# Designing a nanobody against a Bifidobacterium antibiotic biosynthesis monooxygenase

Target, antibiotic biosynthesis monooxygenase from Bifidobacterium: MQTILTKCRIKPGKEALAHEWMHFLADHLEEGNATLPDEGVYIETWFLSEEPEGLWMYTYTIVDDVEVQQKQFKHSAHTIDDKHKAYMKECVDYDNIVMLKPSVTLGDYSVFGR

Starting nanobody, numbered sequentially along the chain: QVQLQESGGGTVQPGGSLKLSCSAAPELSVSGRTMGWFRQAPGQEREFVAGIRWDGSSTYYADSVKGRFTISRDNAMNAVYLQMNSVKAEDTAVYYCAAILGFFESDDAEDYDYWGQGTQVTVSS

Modelled complex:
């Protein structure tokens, strides 16, 4: 089980489309949640952040294996993932992506079992 | 138009050596990406040759070239190389440089998102 924080810059001029993308995900939660088991994803949380250098998107993910997840997503047959990929191609500056691993995690995990 | 561009192809004798280069456009950084070399001989499907992992930790090769070919990366030059040693007639092909958008390695051409135009390598006896 891996915890991953990925941050990427939204292409200049694509900020409104990035907000539309987040609204799309929020409007299709059931369908989106249904894709997660095939990718081995437990939690995926998305943040948009307005920073001095531009709009950034942060994705917090709890997953079995990030490389397996990336391959499963690429080969996904889910219709919602086709639209998701289209937004990614339009909005994401792939030269400004950083994957961060945890330095430390504190938590009371018993609250998630209740 | 601003993608990957291969160079260094040409004719080489069996047992000889050749070094291919792949220059990436500034907007397509080779750093932090899985990069690969593929080849296609006439009448055949494109086949995997060599790859370098997105985190730079390792390289991987098709069995047919292992021990003879070496992939390398120069992040400062935004370039990837394929050193071809002990070449054989079956190495004759068009060689393509390719890149994956994502954090995984693969030997499957379907997983690669950006492709160069190719450079011809001919091993002539």
């Amino acid at each position: 089980m891996q915890t991953i924080l990925t941050k990427c810059r939204i292409k200049p001029g694509k900020e409104a489309l990035a907000h539309e993308w987040m609204h799309f995900l929020a409007d299709h939660l059931e369908e989106g949640n249904a894709t997660l088991p095939d990718e081995g994803v437990y939690i995926e949380t998305w943040f948009l952040s307005e920073e001095p250098e531009g709009l950034w998107m942060y994705t917090y993910t709890i997953v079995d294996d990030v490389e397996v997840q990336q391959k499963q997503f690429k080969h996904s047959a889910h219709t919602i993932d086709d639209k998701h990929k289209a937004y990614m191609k339009e909005c994401v500056d792939y030269d400004n992506i950083v994957m961060l691993k945890p330095s430390v995690t504190l938590g009371d995990y018993s609250v998630f079992g209740r | 138009q601003v993608q990957l561009q291969e160079s260094g192809g040409g004719t080489v004798q069996p047992g000889g050596s050749l070094k291919l280069s792949c220059s990436a456009a500034p907007e397509l950084s080779v750093s932090g990406r899985t990069m690969g070399w593929f080849r296609q001989a006439p009448g055949q499907e494109r086949e995997f040759v060599a790859g370098i992992r997105w985190d730079g930790s390792s390289t991987y090769y098709a069995d047919s070239v292992k021990g003879r070919f070496t992939i390398s990366r120069d992040n400062a030059m935004n370039a990837v190389y394929l050193q071809m040693n002990s070449v054989k007639a079956e190495d004759t092909a068009v060689y393509y440089c390719a890149a994956i958008l994502g954090f995984f390695e693969s030997d499957d051409a379907e997983d690669y998102d950006y492709w160069g135009q190719g450079t011809q390598v001919t091993v002539s006896s």

All structures and binding outcomes here were computed rather than measured.

## Trial 1: P26Y + S106Y

P26Y + S106Y was predicted to weaken binding. The nanobody's Pro26, in CDR1, had only grazed target Asp95, and Ser106, in CDR3, had grazed target Lys71. With two bulky tyrosines at these edges, no reliable complex emerged. Either might have crowded the interface or reshaped its loop.

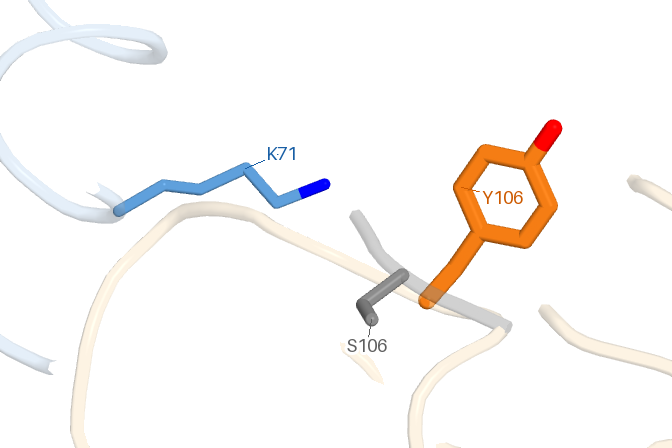
S106Y overlaid on the earlier pose near Lys71, with the old side chain gray, the new one orange and target residues blue. Dashes in these pictures mark polar contacts in a single prediction; only those that persist from model to model count as bonds in the text.

## Trial 2: E105Q + D113F

Predicted affinity fell after E105Q + D113F. In CDR3, Glu105 had lightly touched target Glu67 and Lys71, while Asp113 formed a salt bridge with target Lys74. Phenylalanine cannot supply that charge pairing, making it the likelier culprit, but the variant's placement was too uncertain to tell.

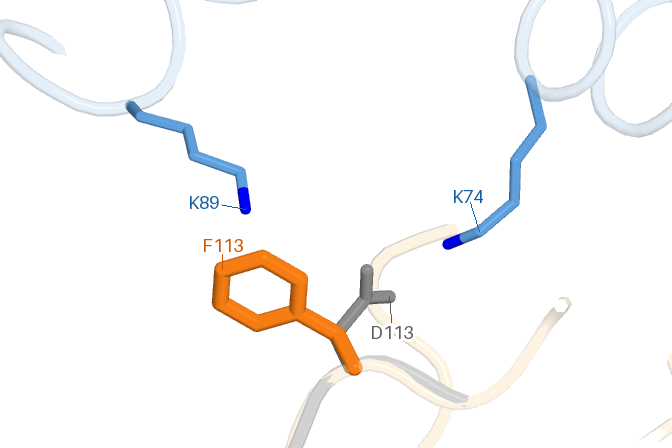
D113F overlaid on the earlier pose, with target Lys74 and Lys89.

## Trial 3: L101K

The L101K variant was expected to bind worse. Leu101 in CDR3 had packed against target Tyr94, and with lysine there the nanobody found no convincing pose. I would infer that this spot suits a hydrophobic side chain better than a charged one.

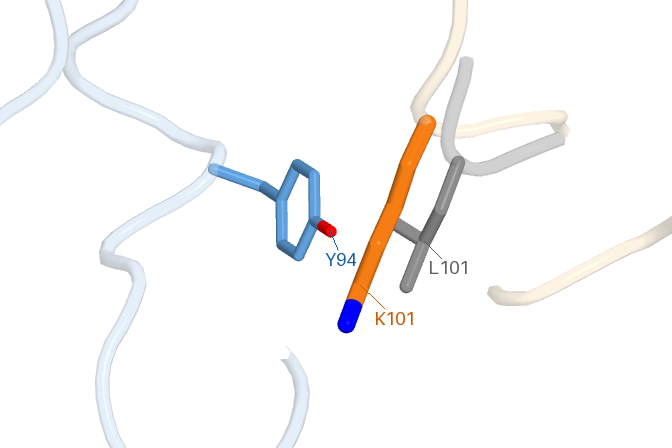
L101K beside target Tyr94.

## Trial 4: I100L + L101V

I100L + L101V strengthened predicted binding and became the working design. In CDR3, Leu100 brushed target Lys74 just as isoleucine had. Val101 kept the packing on target Tyr94 and added a backbone hydrogen bond to Lys74. The shorter side chain may have let the loop settle closer, though neither replacement was tested alone.

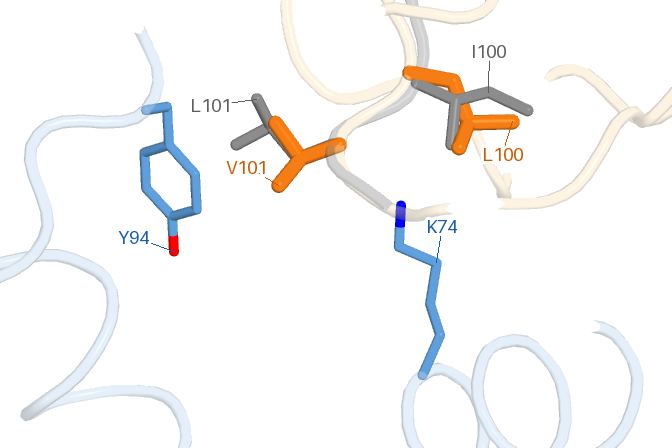
I100L + L101V with target Lys74 and Tyr94.

## Trial 5: S29Y + D113F

Modelled affinity dropped sharply after S29Y + D113F. Ser29 in CDR1 had made a backbone hydrogen bond to target Asp95, and Asp113 had paired with target Lys74. No trustworthy pose remained. Crowding by tyrosine, loss of the salt bridge, or both could have been responsible.

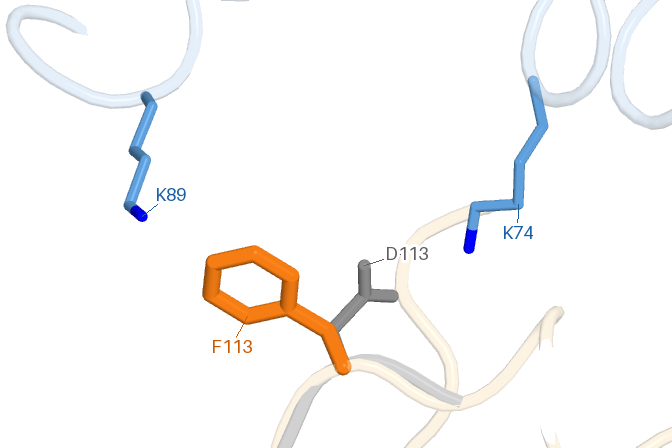
D113F superimposed on the earlier pose near target Lys74 and Lys89.

## Trial 6: S29G + D113N

The S29G + D113N variant was predicted to bind far worse, and it could not be placed with confidence. Asparagine preserves the size of the nanobody's Asp113 but lacks the charge that paired with target Lys74. That hinted that the charge mattered, although glycine could also have loosened CDR1 beside target Asp95.

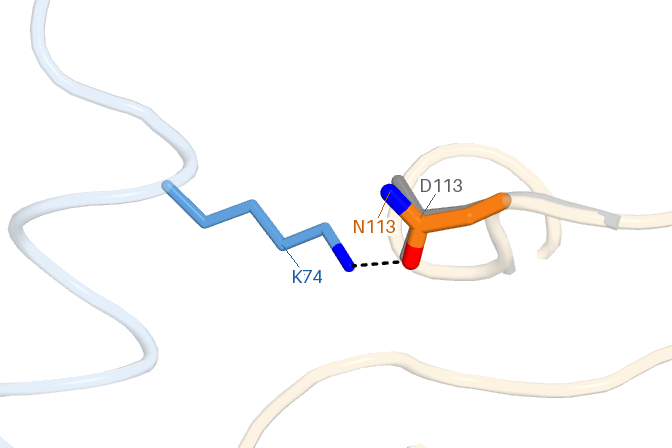
D113N next to target Lys74.

## Trial 7: G102L + F104Y

G102L + F104Y made little difference to predicted binding and was not kept. In CDR3, Gly102 had scarcely reached target Gln70, whereas leucine packed against Gln70 and Lys74. Tyr104 retained phenylalanine's contacts with target Glu67, Gln70, Lys71 and Lys74.

Losses elsewhere may have cancelled the added packing. The nanobody's Arg33 gave up its packing on target Tyr94 and its salt bridge to Asp95, and Val101 lost its hydrogen bond. Glu105 also came near the like-charged target Glu67.

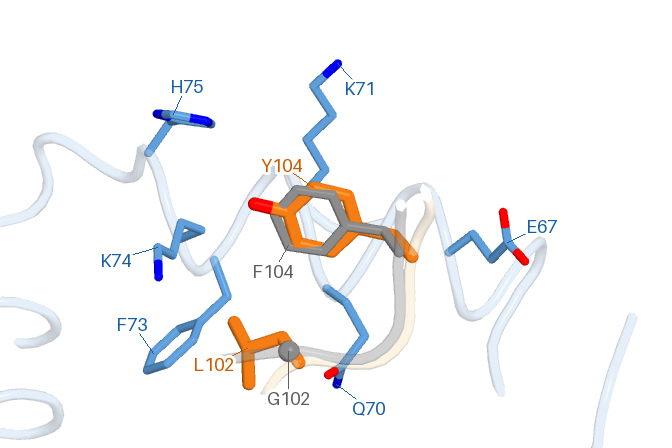
G102L + F104Y among target Glu67, Gln70, Lys71, Phe73, Lys74 and His75.

## Trial 8: L100I + F103K

Computed affinity was about the same after L100I + F103K, so the working design stood. In CDR3, Ile100 lost the slight contact with target Lys74. Lys103 kept phenylalanine's backbone hydrogen bond to target Gln70 and its packing on Ile97 and Met99, presumably through lysine's long hydrocarbon stem, but no longer packed on Gln70.

The nanobody's Glu105 gained a backbone hydrogen bond to target Lys71, while Leu28 and Arg33 lost hydrogen bonds to target Asp95 and Tyr94, respectively.

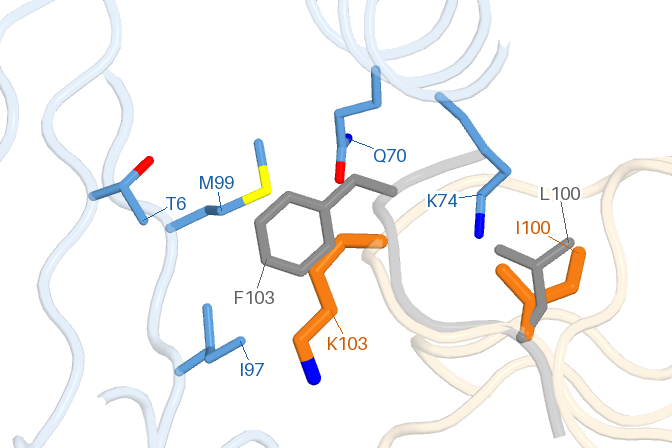
L100I + F103K with target Thr6, Gln70, Lys74, Ile97 and Met99.

## Trial 9: G102F + E105R

The G102F + E105R variant was expected to bind better and became the working design. Where CDR3's glycine had offered no side chain, Phe102 packed against Gln70, Phe73 and Lys74 of the target helix. Arg105 only just touched target Glu67, but brought a complementary charge where glutamate had made no lasting contact. Either change, or both, could have outweighed the loss of Val101's hydrogen bond to Lys74.

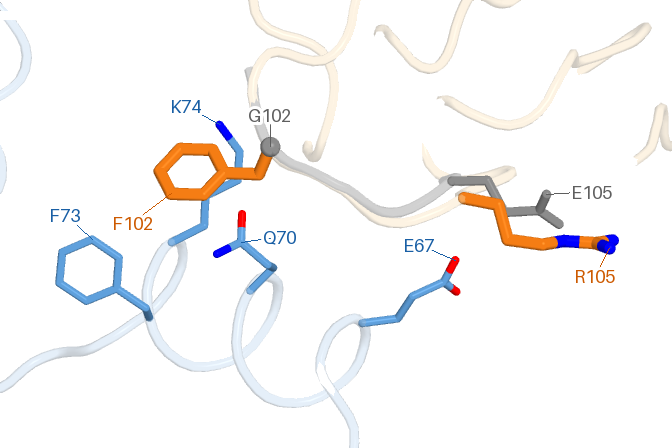
G102F + E105R with target Glu67, Gln70, Phe73 and Lys74.

## Trial 10: R53Y + F104L

R53Y + F104L made predicted binding much weaker. Arg53 in CDR2 had formed a salt bridge with target Glu67, and Phe104 in CDR3 had lain across Glu67, Gln70, Lys71 and Lys74. The variant had no dependable pose. Removing both a charge and a broad ring plausibly undermined the hold on this helix, though their shares could not be separated.

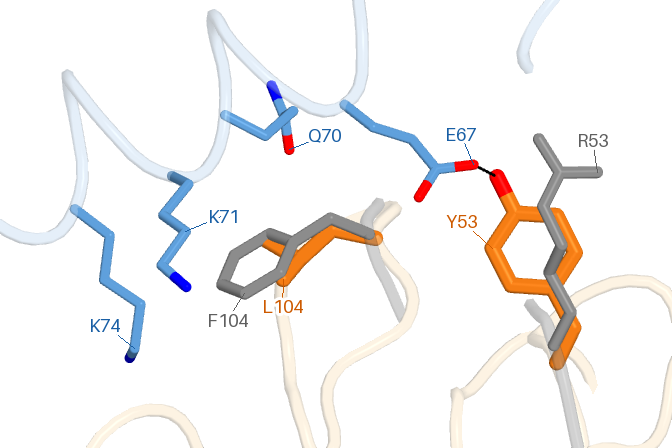
R53Y + F104L with target Glu67, Gln70, Lys71 and Lys74.

## Trial 11: R33L

Predicted affinity improved after R33L, which was carried forward. Arg33 in CDR1 had made a hydrogen bond to the backbone of target Tyr94 and a salt bridge with Asp95. Leucine surrendered both and merely grazed target Ile97, and the nanobody's Ser29 lost its hydrogen bond to Asp95.

In exchange, the nanobody's Glu27 formed a backbone-to-backbone hydrogen bond with Asp95, and Phe103 reached target Thr6. Removing the long arginine apparently allowed a better fit, worth more than its salt bridge.

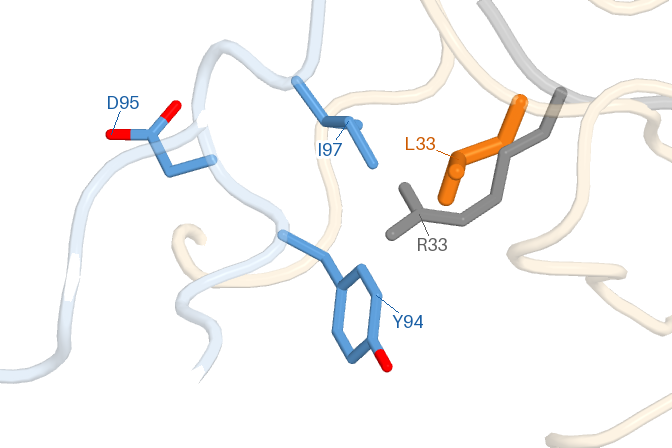
R33L near target Tyr94, Asp95 and Ile97.

## Trial 12: L100Q + D111K

The L100Q + D111K variant was modelled as binding far worse, with no credible pose. In CDR3, Leu100 had by now packed against target Lys74, while Asp111 made a backbone hydrogen bond to Lys74 and another hydrogen bond to His75. A positive charge beside Lys74 may have been repelled, and polar glutamine may have packed less well than leucine.

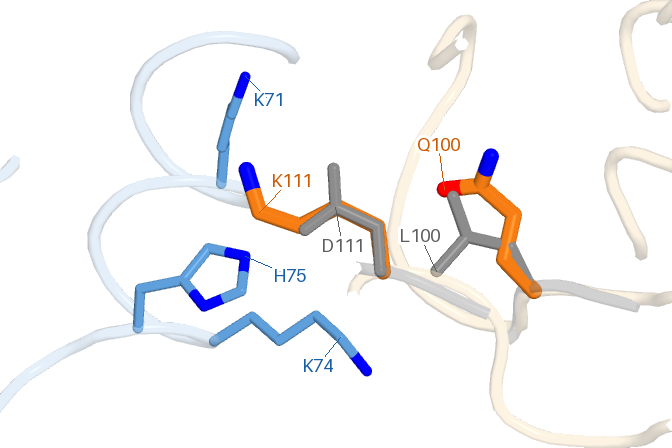
D111K + L100Q overlaid on the earlier pose, with target Lys71, Lys74 and His75.

## Trial 13: F103N

F103N weakened predicted binding greatly. Phe103 in CDR3 had spanned target Thr6, Gln70, Ile97 and Met99. Asparagine kept the backbone hydrogen bond to Gln70 and packing on Gln70 and Met99, but lost Thr6 and Ile97. The nanobody's Glu27 also lost its bond to Asp95, and Trp54 its packing on Met99, although Arg105 gained a salt bridge to Glu67.

Since lysine had been tolerated in an earlier variant, this position seemed to need reach and nonpolar surface, which need not come from a ring.

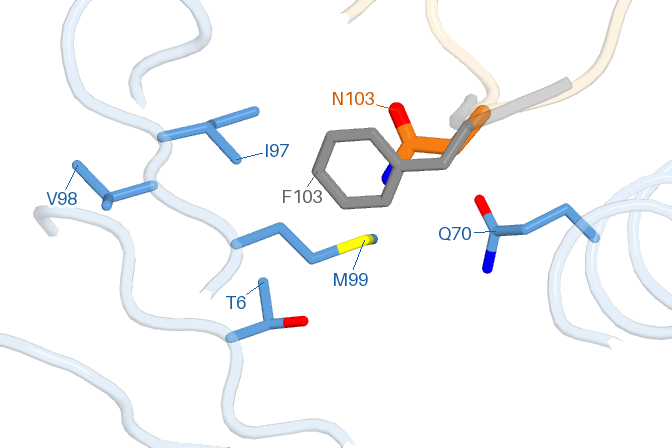
F103N among target Thr6, Gln70, Ile97, Val98 and Met99.

## Trial 14: V30S

Computed affinity was essentially unchanged after V30S, and the replacement was set aside. Neither valine nor serine at this CDR1 position made steady contact with the target, consistent with a side chain lying outside the interface.

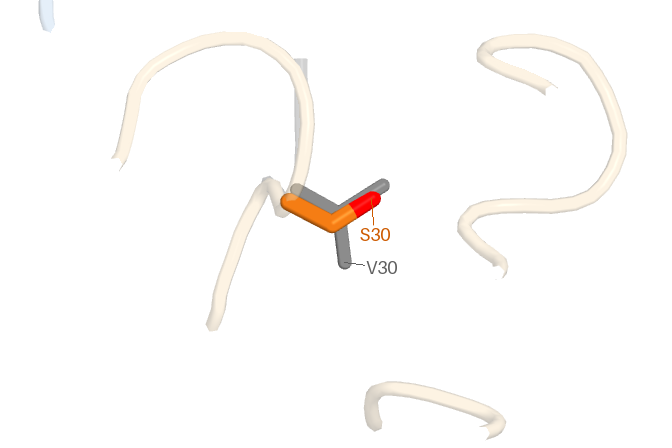
V30S, with no target residue close enough to be drawn.

## Trial 15: F104Y

The F104Y variant was predicted to bind about equally well and was not adopted. The CDR3 ring still covered target Glu67, Gln70, Lys71 and Lys74, and tyrosine added a hydrogen bond to His75. That bond may only have repaid the cost of taking a hydroxyl out of water.

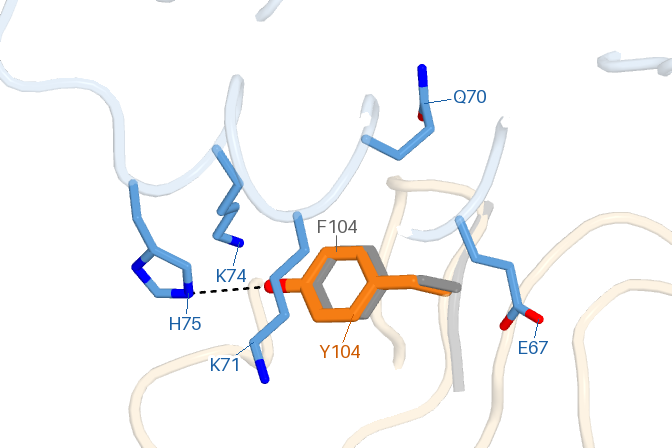
F104Y with target Glu67, Gln70, Lys71, Lys74 and His75.

## Trial 16: S29A + V30S

S29A + V30S made predicted binding stronger and became the working design. In CDR1, Ala29 kept serine's packing on target Asp95 and added a backbone-to-backbone hydrogen bond with Tyr94. Ser30 still made no steady contact, while Arg105 in CDR3 gained a salt bridge to target Glu67.

Because V30S alone had been neutral on the same design, alanine was probably the main contributor, perhaps by seating the two backbones better. Help from Ser30 could not be excluded.

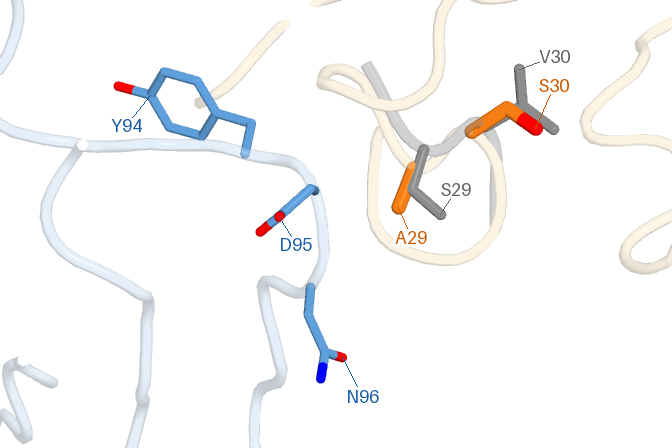
S29A + V30S beside target Tyr94, Asp95 and Asn96.

## Trial 17: F104Y

Modelled affinity declined after F104Y on this newer working design. Tyrosine preserved the four helix contacts but made no bond to target His75, and the nanobody's Ala29 lost its hydrogen bond to target Tyr94. A replacement that had been neutral now appeared to disturb the fit of CDR1, though the local contacts did not show how.

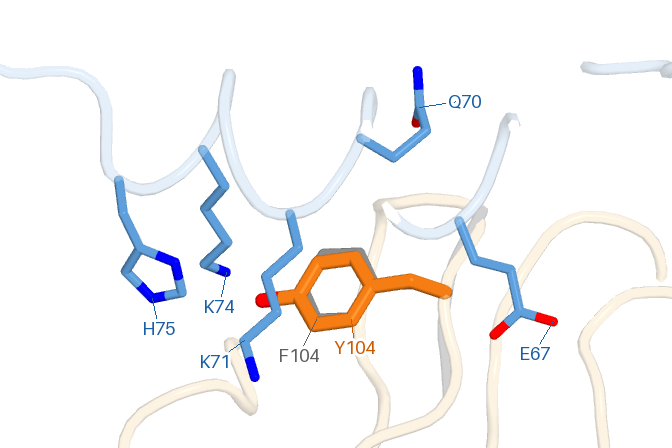
F104Y against target Glu67, Gln70, Lys71, Lys74 and His75.

## Trial 18: V101M + F104Y

The V101M + F104Y variant was expected to bind worse. In CDR3, Met101 packed on target Tyr94 as valine had, and Tyr104 kept its packing and bonded to target His75. However, the nanobody's Glu27 and Ala29 both lost their backbone hydrogen bonds, and Ala29 stopped packing on target Asp95. The longer methionine may have displaced CDR1, but F104Y alone had already been unfavorable.

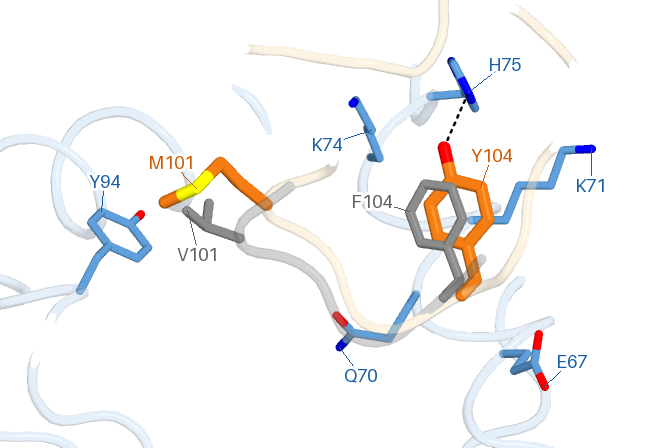
V101M + F104Y with target Glu67, Gln70, Lys71, Lys74, His75 and Tyr94.

## The final design

The best design came from trial 16 and carried S29A + V30S + R33L + I100L + L101V + G102F + E105R. It was predicted to bind far better than the starting nanobody, with moderate confidence in the modelled interface.

Final sequence: QVQLQESGGGTVQPGGSLKLSCSAAPELASSGLTMGWFRQAPGQEREFVAGIRWDGSSTYYADSVKGRFTISRDNAMNAVYLQMNSVKAEDTAVYYCAALVFFFRSDDAEDYDYWGQGTQVTVSS

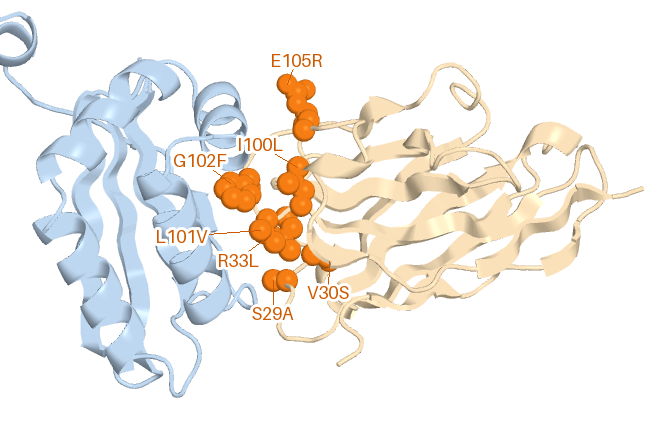
The final complex, with the target pale blue, the nanobody pale orange and side chains that differ from the start as orange spheres.

## What this target wants from a binder

The predictions favored three phenylalanines in CDR3. Phe102 covered target Gln70, Phe73, Lys74 and Met88, Phe103 reached Thr6, Ile97 and Met99, and Phe104 lay along the helix from Glu67 to Lys74. Around them, the nanobody's Leu100 packed on target Lys74, Val101 on Tyr94, and Trp54 on Glu67 and Met99.

Complementary polar groups flanked this core. The nanobody's Arg53 and Arg105 paired with target Glu67, Asp113 paired with Lys74, and Asp111 hydrogen-bonded to Lys74 and His75. Their individual importance remained uncertain, since each was changed only alongside another residue.

At target Tyr94 and Asp95, the predictions favored backbone pairing through the nanobody's Glu27 and Ala29, with leucine in place of arginine at position 33 to pack on target Ile97. They argued against lysine at nanobody position 101, a short polar side chain at 103, tyrosine at 104 in the final setting and, more tentatively, removing the charges at 53, 111 or 113.